User: What stands out at this site on the STAS domain-containing protein from Micromonosporaceae?

Reply: An aspartate in a loop, between a short strand and a helix bearing glutamates and an arginine. The complexes discussed here are models, so every structure and binding outcome is computed rather than measured.

User: The binder is a nanobody, and both chains are numbered sequentially.

Target: MTTRELRRVALDGELTIMTAAESKERLLTALPGSGGLRVDLAGVEEIDTAGLQVLLLTRREAESMSLPFELTAPAPGVAAVLALAGLTTAEEQ

Starting binder: QVQLQESGGGLVQAGGSLRLSCAASGITSDIQEMAWYRQTPGKQRERIAIIYPEGYISYVDSVKGRFTISRDDAKNTMYLQMNSLIPEDTAVYYCNLRTRSGKRYQSFWGRGTQVTVSS

Predicted complex (target, then binder):
């Protein structure tokens, strides 16, 4: 068993069609060599379908590598959209 | 209290190289990103290179392949290696730091360093 720490990536502003390509690159390049990925959403003010697809794709990639994937600290509006897409969030401590 | 100091600018002939440095002090919040911008008279500042804490780097097309951003976390210093300079690179170059404390984001700027590329 390999134990490594979760790699944290903090997104902010919008997670939408306008930003999806960069956000995808940031998240997918953070996975290799990590113990998993923690995506901090506290700064995300807006999310659309393209942004959701980035998060879903990243979760699937993490699962294929048997790595944990966590979403933390979404604002209430973003949290509601995540829930509709079946993305659960960890409570911020 | 955060202070950013650029250095390394100057006059250089086309085809030459310069290495810019941005020394940061007084950082007490989480770093969200560090970036280099440049500005020519009459235009808005343009972000030309950015580095995120997890290591992801992005450049605008006009400098891709010629400029390299890097950082030394032990020294809280960011660098911009500028190769194959052309007169169009003439500008004031600024370092930029964005931080987060709780839900508050702050942006800090250096005073800028002039780069002049002559033909």
């Amino acid at each position: 068993m390999t134990t490594r720490e979760l790699r944290r990536v903090a997104l902010d502003g919008e997670l939408t069609i306008m930003t999806a390509a960069e956000s995808k690159e940031r998240l997918l390049t953070a996975l290799p060599g990590s113990g998993g990925l923690r995506v901090d959403l506290a700064g995300v003010e807006e999310i659309d379908t393209a942004g959701l697809q980035v998060l879903l794709l990243t979760r699937r990639e993490a699962e294929s590598m048997s790595l944990p994937f966590e979403l933390t600290a979404p604002a209430p509006g973003v949290a509601a959209v995540l829930a509709l897409a079946g993305l659960t969030t960890a409570e911020e401590q | 209290q955060v202070q950013l100091q650029e250095s390394g600018g100057g006059l250089v002939q086309a085809g030459g190289s310069l290495r810019l440095s941005c020394a940061a002090s007084g950082i007490t919040s989480d770093i969200q990103e560090m970036a280099w911008y440049r500005q020519t008279p009459g235009k808005q500042r343009e972000r030309i290179a950015i580095i995120y804490p997890e290591g992801y780097i992005s450049y605008v097309d006009s400098v891709k392949g010629r400029f390299t951003i890097s950082r030394d976390d032990a020294k809280n210093t960011m660098y911009l290696q500028m190769n194959s300079l052309i007169p169009e690179d003439t500008a004031v170059y600024y370092c930029n730091l964005r931080t987060r404390s709780g839900k508050r984001y702050q942006s800090f700027w250096g005073r800028g360093t002039q780069v002049t590329v002559s033909s």

How do they meet?

Reply: That aspartate, the target's Asp12, pairs with binder Arg98 and lies near binder Glu33 and Tyr105. The binder's Tyr52, Glu54 and Tyr56 face the target helix at Glu22, Glu25 and Arg26, while its Arg100 pairs with target Asp40.

User: Would you expect lysine in place of Glu33 and phenylalanine in place of Tyr105 to help the binder engage?

Reply: Yes, they should help. Lys33 turns a like-charge encounter with target Asp12 into a salt bridge, a plausible source of the gain. Phe105 gives up a hydrogen bond to target Gly43's backbone but rests against Ala42 and Gly43. This mutant becomes the current lead.

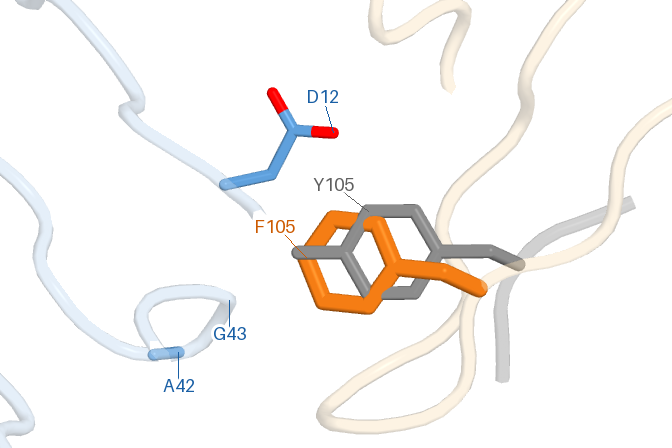
Phenylalanine in place of Tyr105 near Asp12, Ala42 and Gly43, with old side chains gray, new ones orange and target residues blue. These views use one predicted model apiece and draw its polar contacts as dashes; the text follows the consensus of the predictions, so the two can differ.

User: Is binding worse or better with phenylalanine in place of Tyr52 and proline in place of Tyr56?

Reply: Far worse, by prediction. Without the hydroxyls, hydrogen bonds to target Glu22 and Glu25 disappear, and the binder adopts a different pose, touching Thr29. Proline may also distort the binder's CDR2 loop.

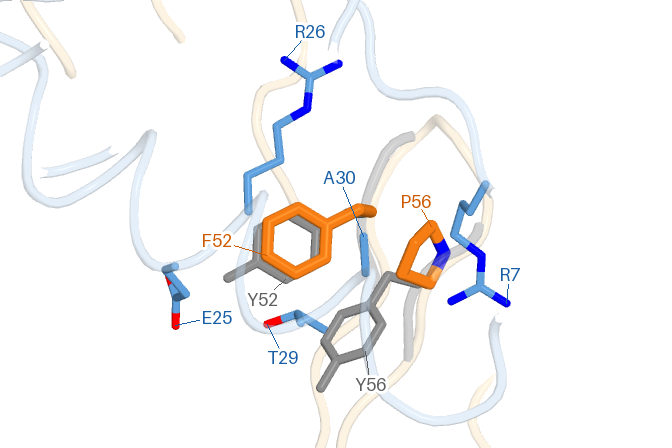
Phe52 and Pro56 near target Glu25, Arg26 and Thr29, with the old binder overlaid on the new pose.

User: Are isoleucine in place of Tyr52 and tyrosine in place of Arg100 favourable or unfavourable?

Reply: Strongly unfavourable in the model, which finds no reliable pose. The mutations remove both the hydroxyl that bonds to target Glu22 and the charge that pairs with Asp40.

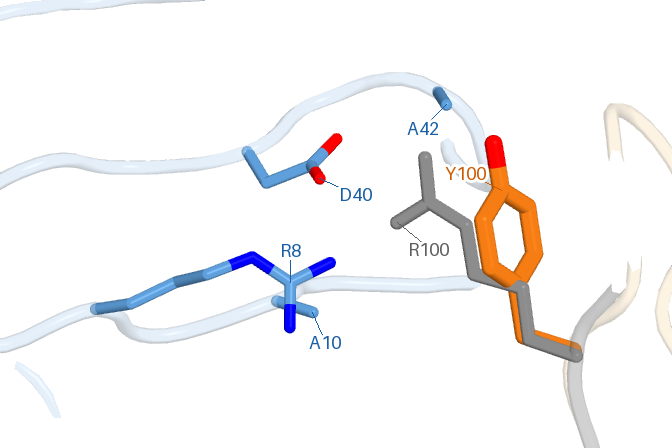
Tyrosine in place of Arg100 near target Arg8 and Asp40, overlaid on the earlier pose.

User: Is binding preserved, improved or reduced with tyrosines in place of Gln32 and Lys33, and tryptophan in place of Tyr56?

Reply: Predicted binding is reduced. Tyr32 gains hydrogen bonds to the target's backbone and Trp56 bonds to its Glu22, but the pose shifts. Target Asp12 loses its salt bridges to positions 33 and 98, and a new one from binder Arg47 apparently does not compensate.

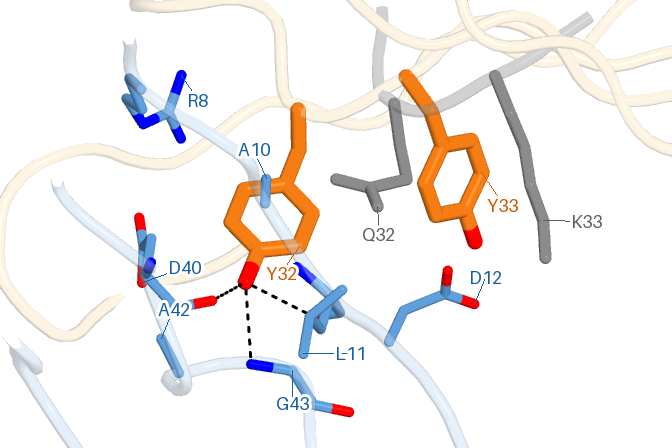
Tyr32 and Tyr33 near target Ala10, Asp12, Asp40 and Gly43.

User: Should arginine in place of Lys33 and tyrosine in place of Phe105 help?

Reply: No, they should hinder engagement. Although still positive, Arg33 makes no lasting contact, and binder Gln32 loses its hydrogen bond to target Asp12. Tyr105 touches Asp12 instead of Ala42. Side-chain shape may matter alongside charge.

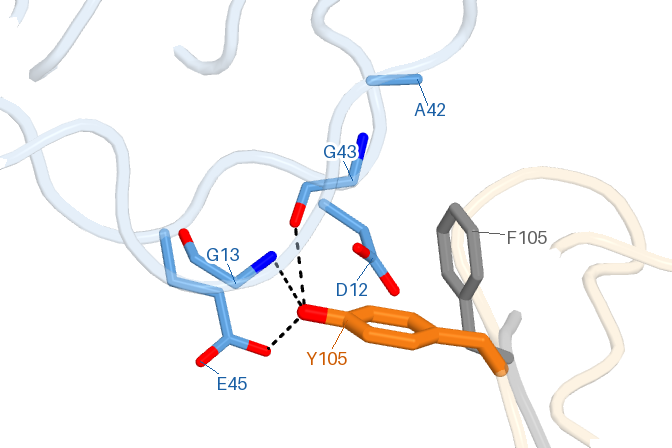
Tyrosine in place of Phe105 near target Asp12, Ala42 and Gly43.

User: Is binding worse or better with lysine in place of Tyr52, leucine in place of Tyr56 and tyrosine in place of Ser58?

Reply: Much worse, the model suggests, with no dependable pose. Both rings that lay against target Arg26 are gone, and a bulky residue replaces a serine that only grazed Glu22.

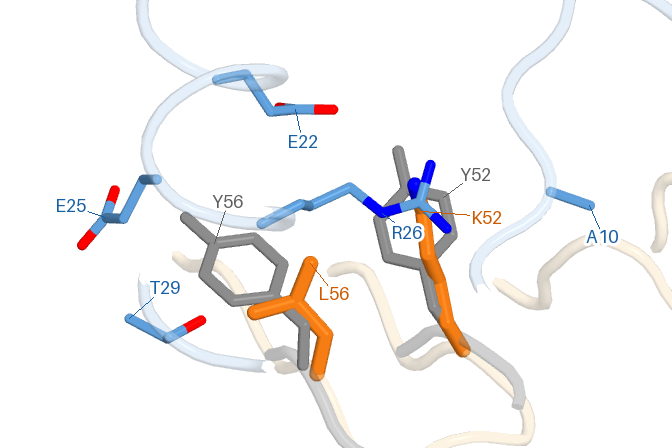
Lys52 and Leu56 near target Glu22, Glu25 and Arg26, overlaid on the earlier pose.

User: Are isoleucine in place of Lys33 and tryptophan in place of Tyr56 favourable?

Reply: They are predicted to be very unfavourable, leaving the pose uncertain. Isoleucine cannot form lysine's salt bridge to target Asp12, and tryptophan may fit the helix less well than tyrosine.

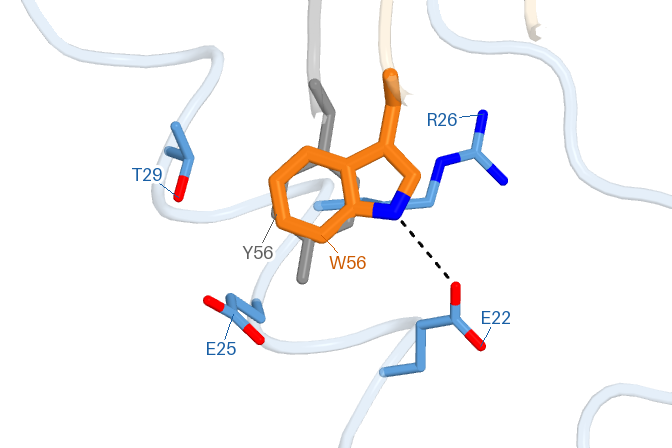
Tryptophan in place of Tyr56 near target Glu22, Glu25 and Arg26.

User: What happens to binding with arginine in place of Ser58 and leucine in place of Phe105?

Reply: It is reduced in the model. Arg58 leans on target Glu22 without forming a salt bridge. Leu105 touches Asp12 rather than Ala42 and Gly43, while binder Gln32 loses its hold on target Ala10 and Asp12.

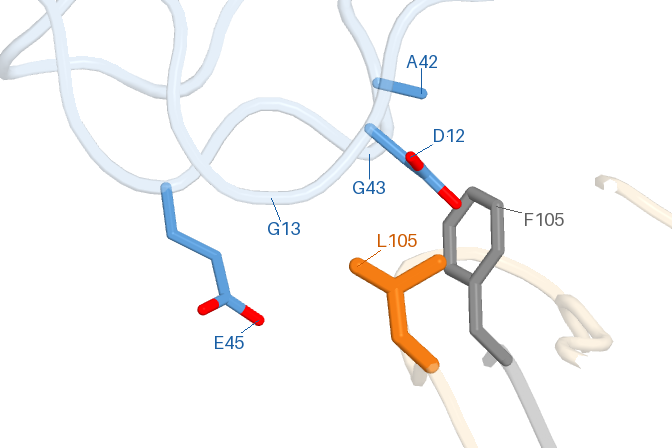
Leucine in place of Phe105 near target Asp12, Ala42 and Gly43.

User: Would you expect glutamine in place of Arg100 and methionine in place of Lys103 to help?

Reply: No, they should hinder it. Gln100 avoids the like-charge approach to target Arg8 and hydrogen-bonds to Arg8 and Asp40, while Met103 gains contact with Ala42. Losing the Asp40 salt bridge probably costs more.

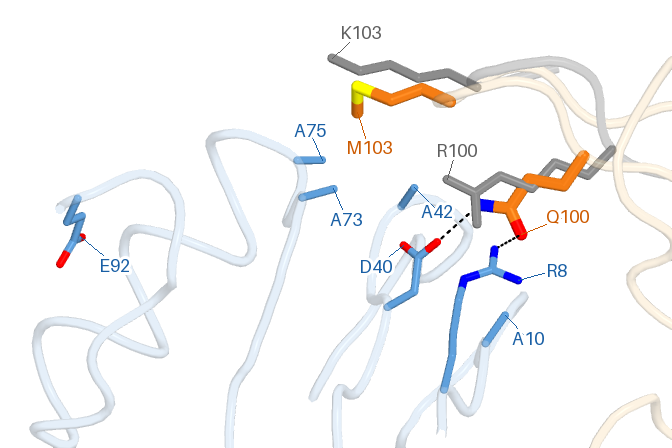
Gln100 and Met103 near target Arg8, Asp40 and Ala42.

User: Is binding worse or better with leucine in place of Gln32, aspartate in place of Glu54 and lysine in place of Tyr56?

Reply: The prediction is far worse, with no trustworthy pose. Leucine cannot hydrogen-bond to target Asp12, the shorter aspartate may struggle to reach Arg26, and lysine could repel that arginine.

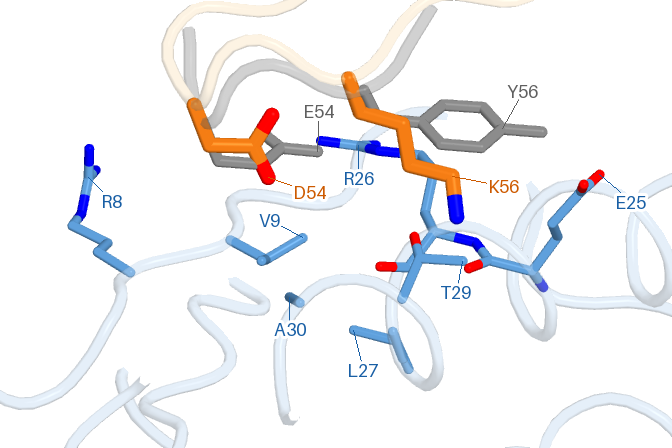
Asp54 and Lys56 near target Glu25 and Arg26, overlaid on the earlier pose.

User: Are asparagine in place of Gln32, phenylalanine in place of Tyr56 and glutamate in place of Gln106 favourable or unfavourable?

Reply: Favourable, as modelled. Asn32 keeps a hydrogen bond to target Asp12, and Phe56 still covers Glu25 and Arg26, so the hydroxyl at 56 seems dispensable. Glu106 makes no stable contact. Binder Ser58 and Arg98 now press against target Glu22 and Asp12, respectively. No single mutation can be credited, but this mutant becomes the current lead.

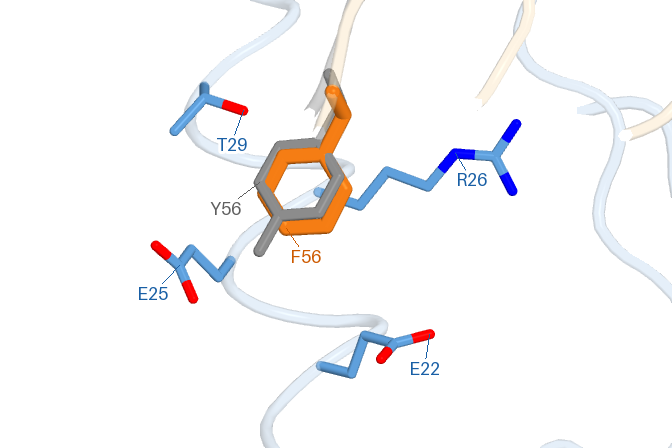
Phenylalanine in place of Tyr56 near target Glu25 and Arg26.

User: Is binding preserved, improved or reduced with tryptophan in place of Tyr52 and leucine in place of Phe105?

Reply: Sharply reduced, by prediction. Trp52 keeps the contacts with target Glu22 and Arg26 and adds Asp12, but Leu105 retains only Ala42, and the new packing by binder Ser58 and Arg98 is lost. Keeping the Glu22 hydrogen bond seems insufficient.

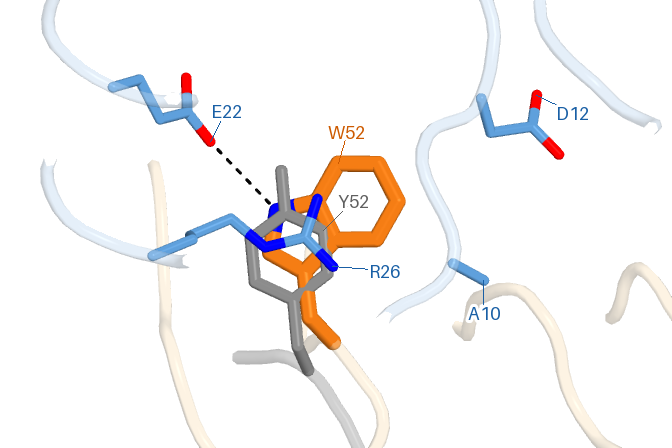
Tryptophan in place of Tyr52 near target Asp12, Glu22 and Arg26.

User: Should glycine in place of Asn32 and glutamine in place of Phe105 help?

Reply: No, they should hinder engagement. Glycine drops the hydrogen bond to target Asp12, and Gln105 no longer covers Ala42 and Gly43, small residues that probably suit a flat ring. Binder Ser58 also lets go of target Glu22.

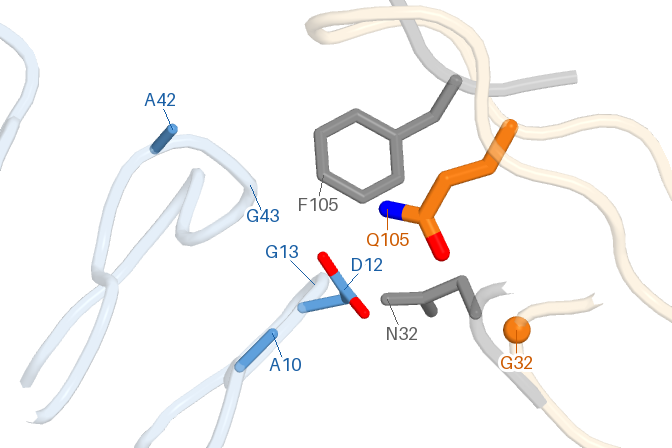
Gly32 and Gln105 near target Asp12, Ala42 and Gly43.

User: Is binding worse or better with glutamate in place of Ser58, glutamine in place of Arg98 and lysine in place of Arg100?

Reply: Far worse in the model. Lys100 keeps the salt bridge to target Asp40, but Gln98 trades bridges to Asp12 and Glu45 for a hydrogen bond to Asp12. Glu58 loses its bond to target Glu22 and sits near Glu25, where repulsion is likely.

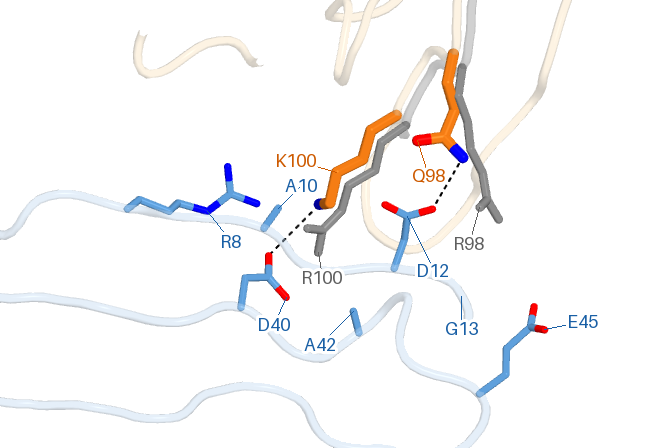
Gln98 and Lys100 near target Asp12, Asp40 and Glu45.

User: Are aspartate in place of Ser101 and tryptophan in place of Phe105 favourable or unfavourable?

Reply: Predicted to be favourable. Trp105 keeps target Asp12 and Gly43 and reaches Ala10 instead of Ala42. Asp101 has no lasting contact, so the broader ring is the likelier contributor. Binder Arg98 loses its bridge to target Glu45, while Arg100 escapes the like charge of Arg8. This mutant is now the current lead.

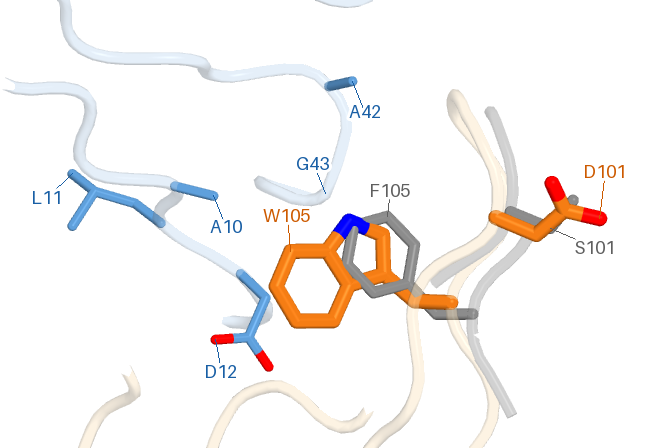
Trp105 and Asp101 with target Ala10, Asp12 and Gly43.

User: What happens to binding with tyrosines in place of Pro53, Phe56 and Trp105?

Reply: Predicted binding falls. Tyr56 covers the same helix residues, but Tyr105 no longer reaches target Ala10, and Tyr53 lacks even proline's light touch on Arg26. Removing the proline may also loosen CDR2.

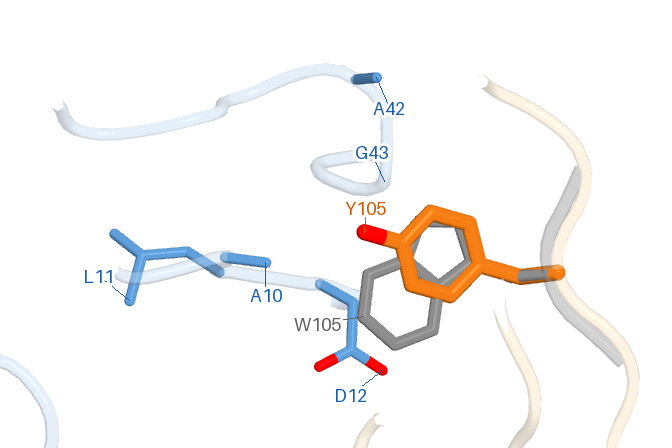
Tyrosine in place of Trp105 near target Ala10, Asp12 and Gly43.

User: Would you expect arginine in place of Lys33 and aspartate in place of Tyr52 to help?

Reply: No, they should hinder it severely, and no convincing pose emerges. Aspartate removes the ring from target Arg26 and could repel Glu22, while arginine has already failed to reproduce lysine's bridge to Asp12.

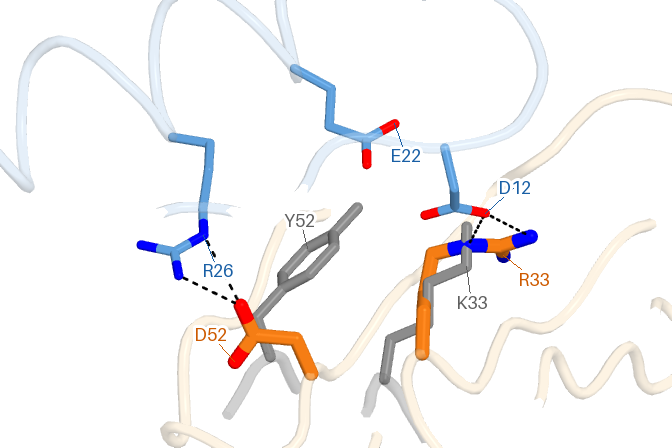
Arg33 and Asp52 near target Asp12, Glu22 and Arg26.

User: Is binding worse or better with alanine in place of Tyr52 and lysine in place of Arg100?

Reply: Much worse, as computed. Ala52 only brushes target Arg26, and Lys100 sits near Arg8 without bridging to Asp40. Binder Asn32 gains hydrogen bonds, but Lys33 loses target Asp12 and Ser58 loses its bond to Glu22.

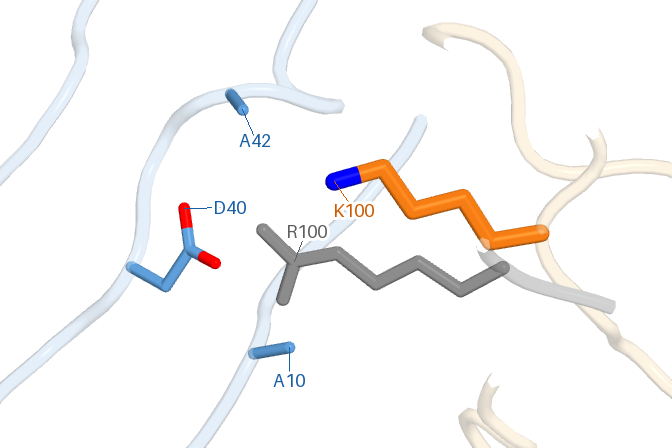
Lysine in place of Arg100 near target Ala10, Asp40 and Ala42.

User: Are asparagine in place of Tyr52 and valine in place of Lys103 favourable or unfavourable?

Reply: Strongly unfavourable in the prediction, with no settled pose. Asparagine is probably too short to span target Glu22 and Arg26 as tyrosine does, and valine may miss Ala42, which Lys103 touches in the current lead.

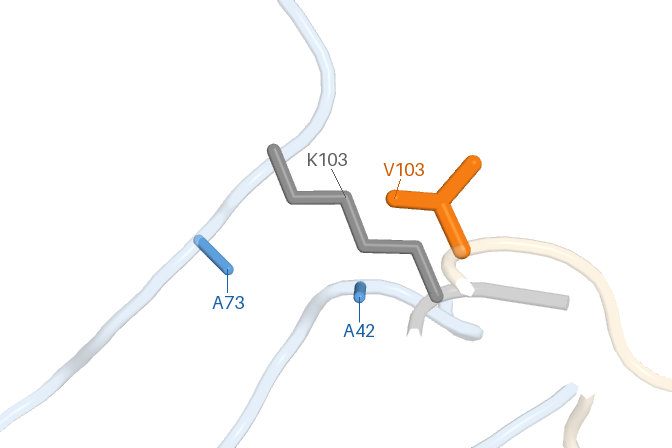
Valine in place of Lys103 near target Ala42 and Ala73, overlaid on the earlier pose.

User: Which design comes out best?

Reply: The mutant carrying Asn32, Lys33, Phe56, Asp101, Trp105 and Glu106. It is predicted to bind far better than the starting nanobody, with a confidently modelled interface.

Final binder: QVQLQESGGGLVQAGGSLRLSCAASGITSDINKMAWYRQTPGKQRERIAIIYPEGFISYVDSVKGRFTISRDDAKNTMYLQMNSLIPEDTAVYYCNLRTRDGKRWESFWGRGTQVTVSS

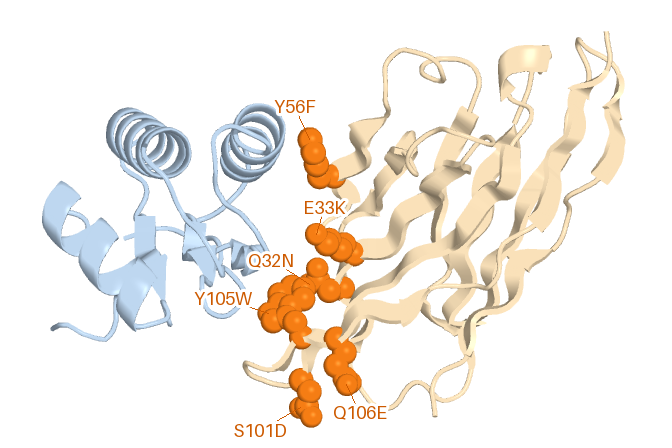
The whole final complex, with the target pale blue, the binder pale orange and side chains that differ from the start as orange spheres.

User: What does this target want from a binder?

Reply: Around target Asp12, the predictions favour lysine at binder position 33, arginine at 98 and a hydrogen-bonding amide at 32. They also favour Arg100 paired with target Asp40, and a broad ring at 105, best tryptophan, across Ala10, Asp12 and Gly43.

At the target helix, they favour binder Tyr52 spanning Glu22 and Arg26, Phe56 over Glu25 and Arg26, and Glu54 paired with Arg26. Binder Ser58 and framework Arg47 complete the hold on target Glu22.

Above all, they argue against replacing Tyr52, since every mutant that does so fares far worse. They also discourage removing the positive charges at 33, 98 and 100, placing acids beside the target's acids, and giving up the rings at 56 and 105. Mutations always come in groups here, so each preference remains an inference.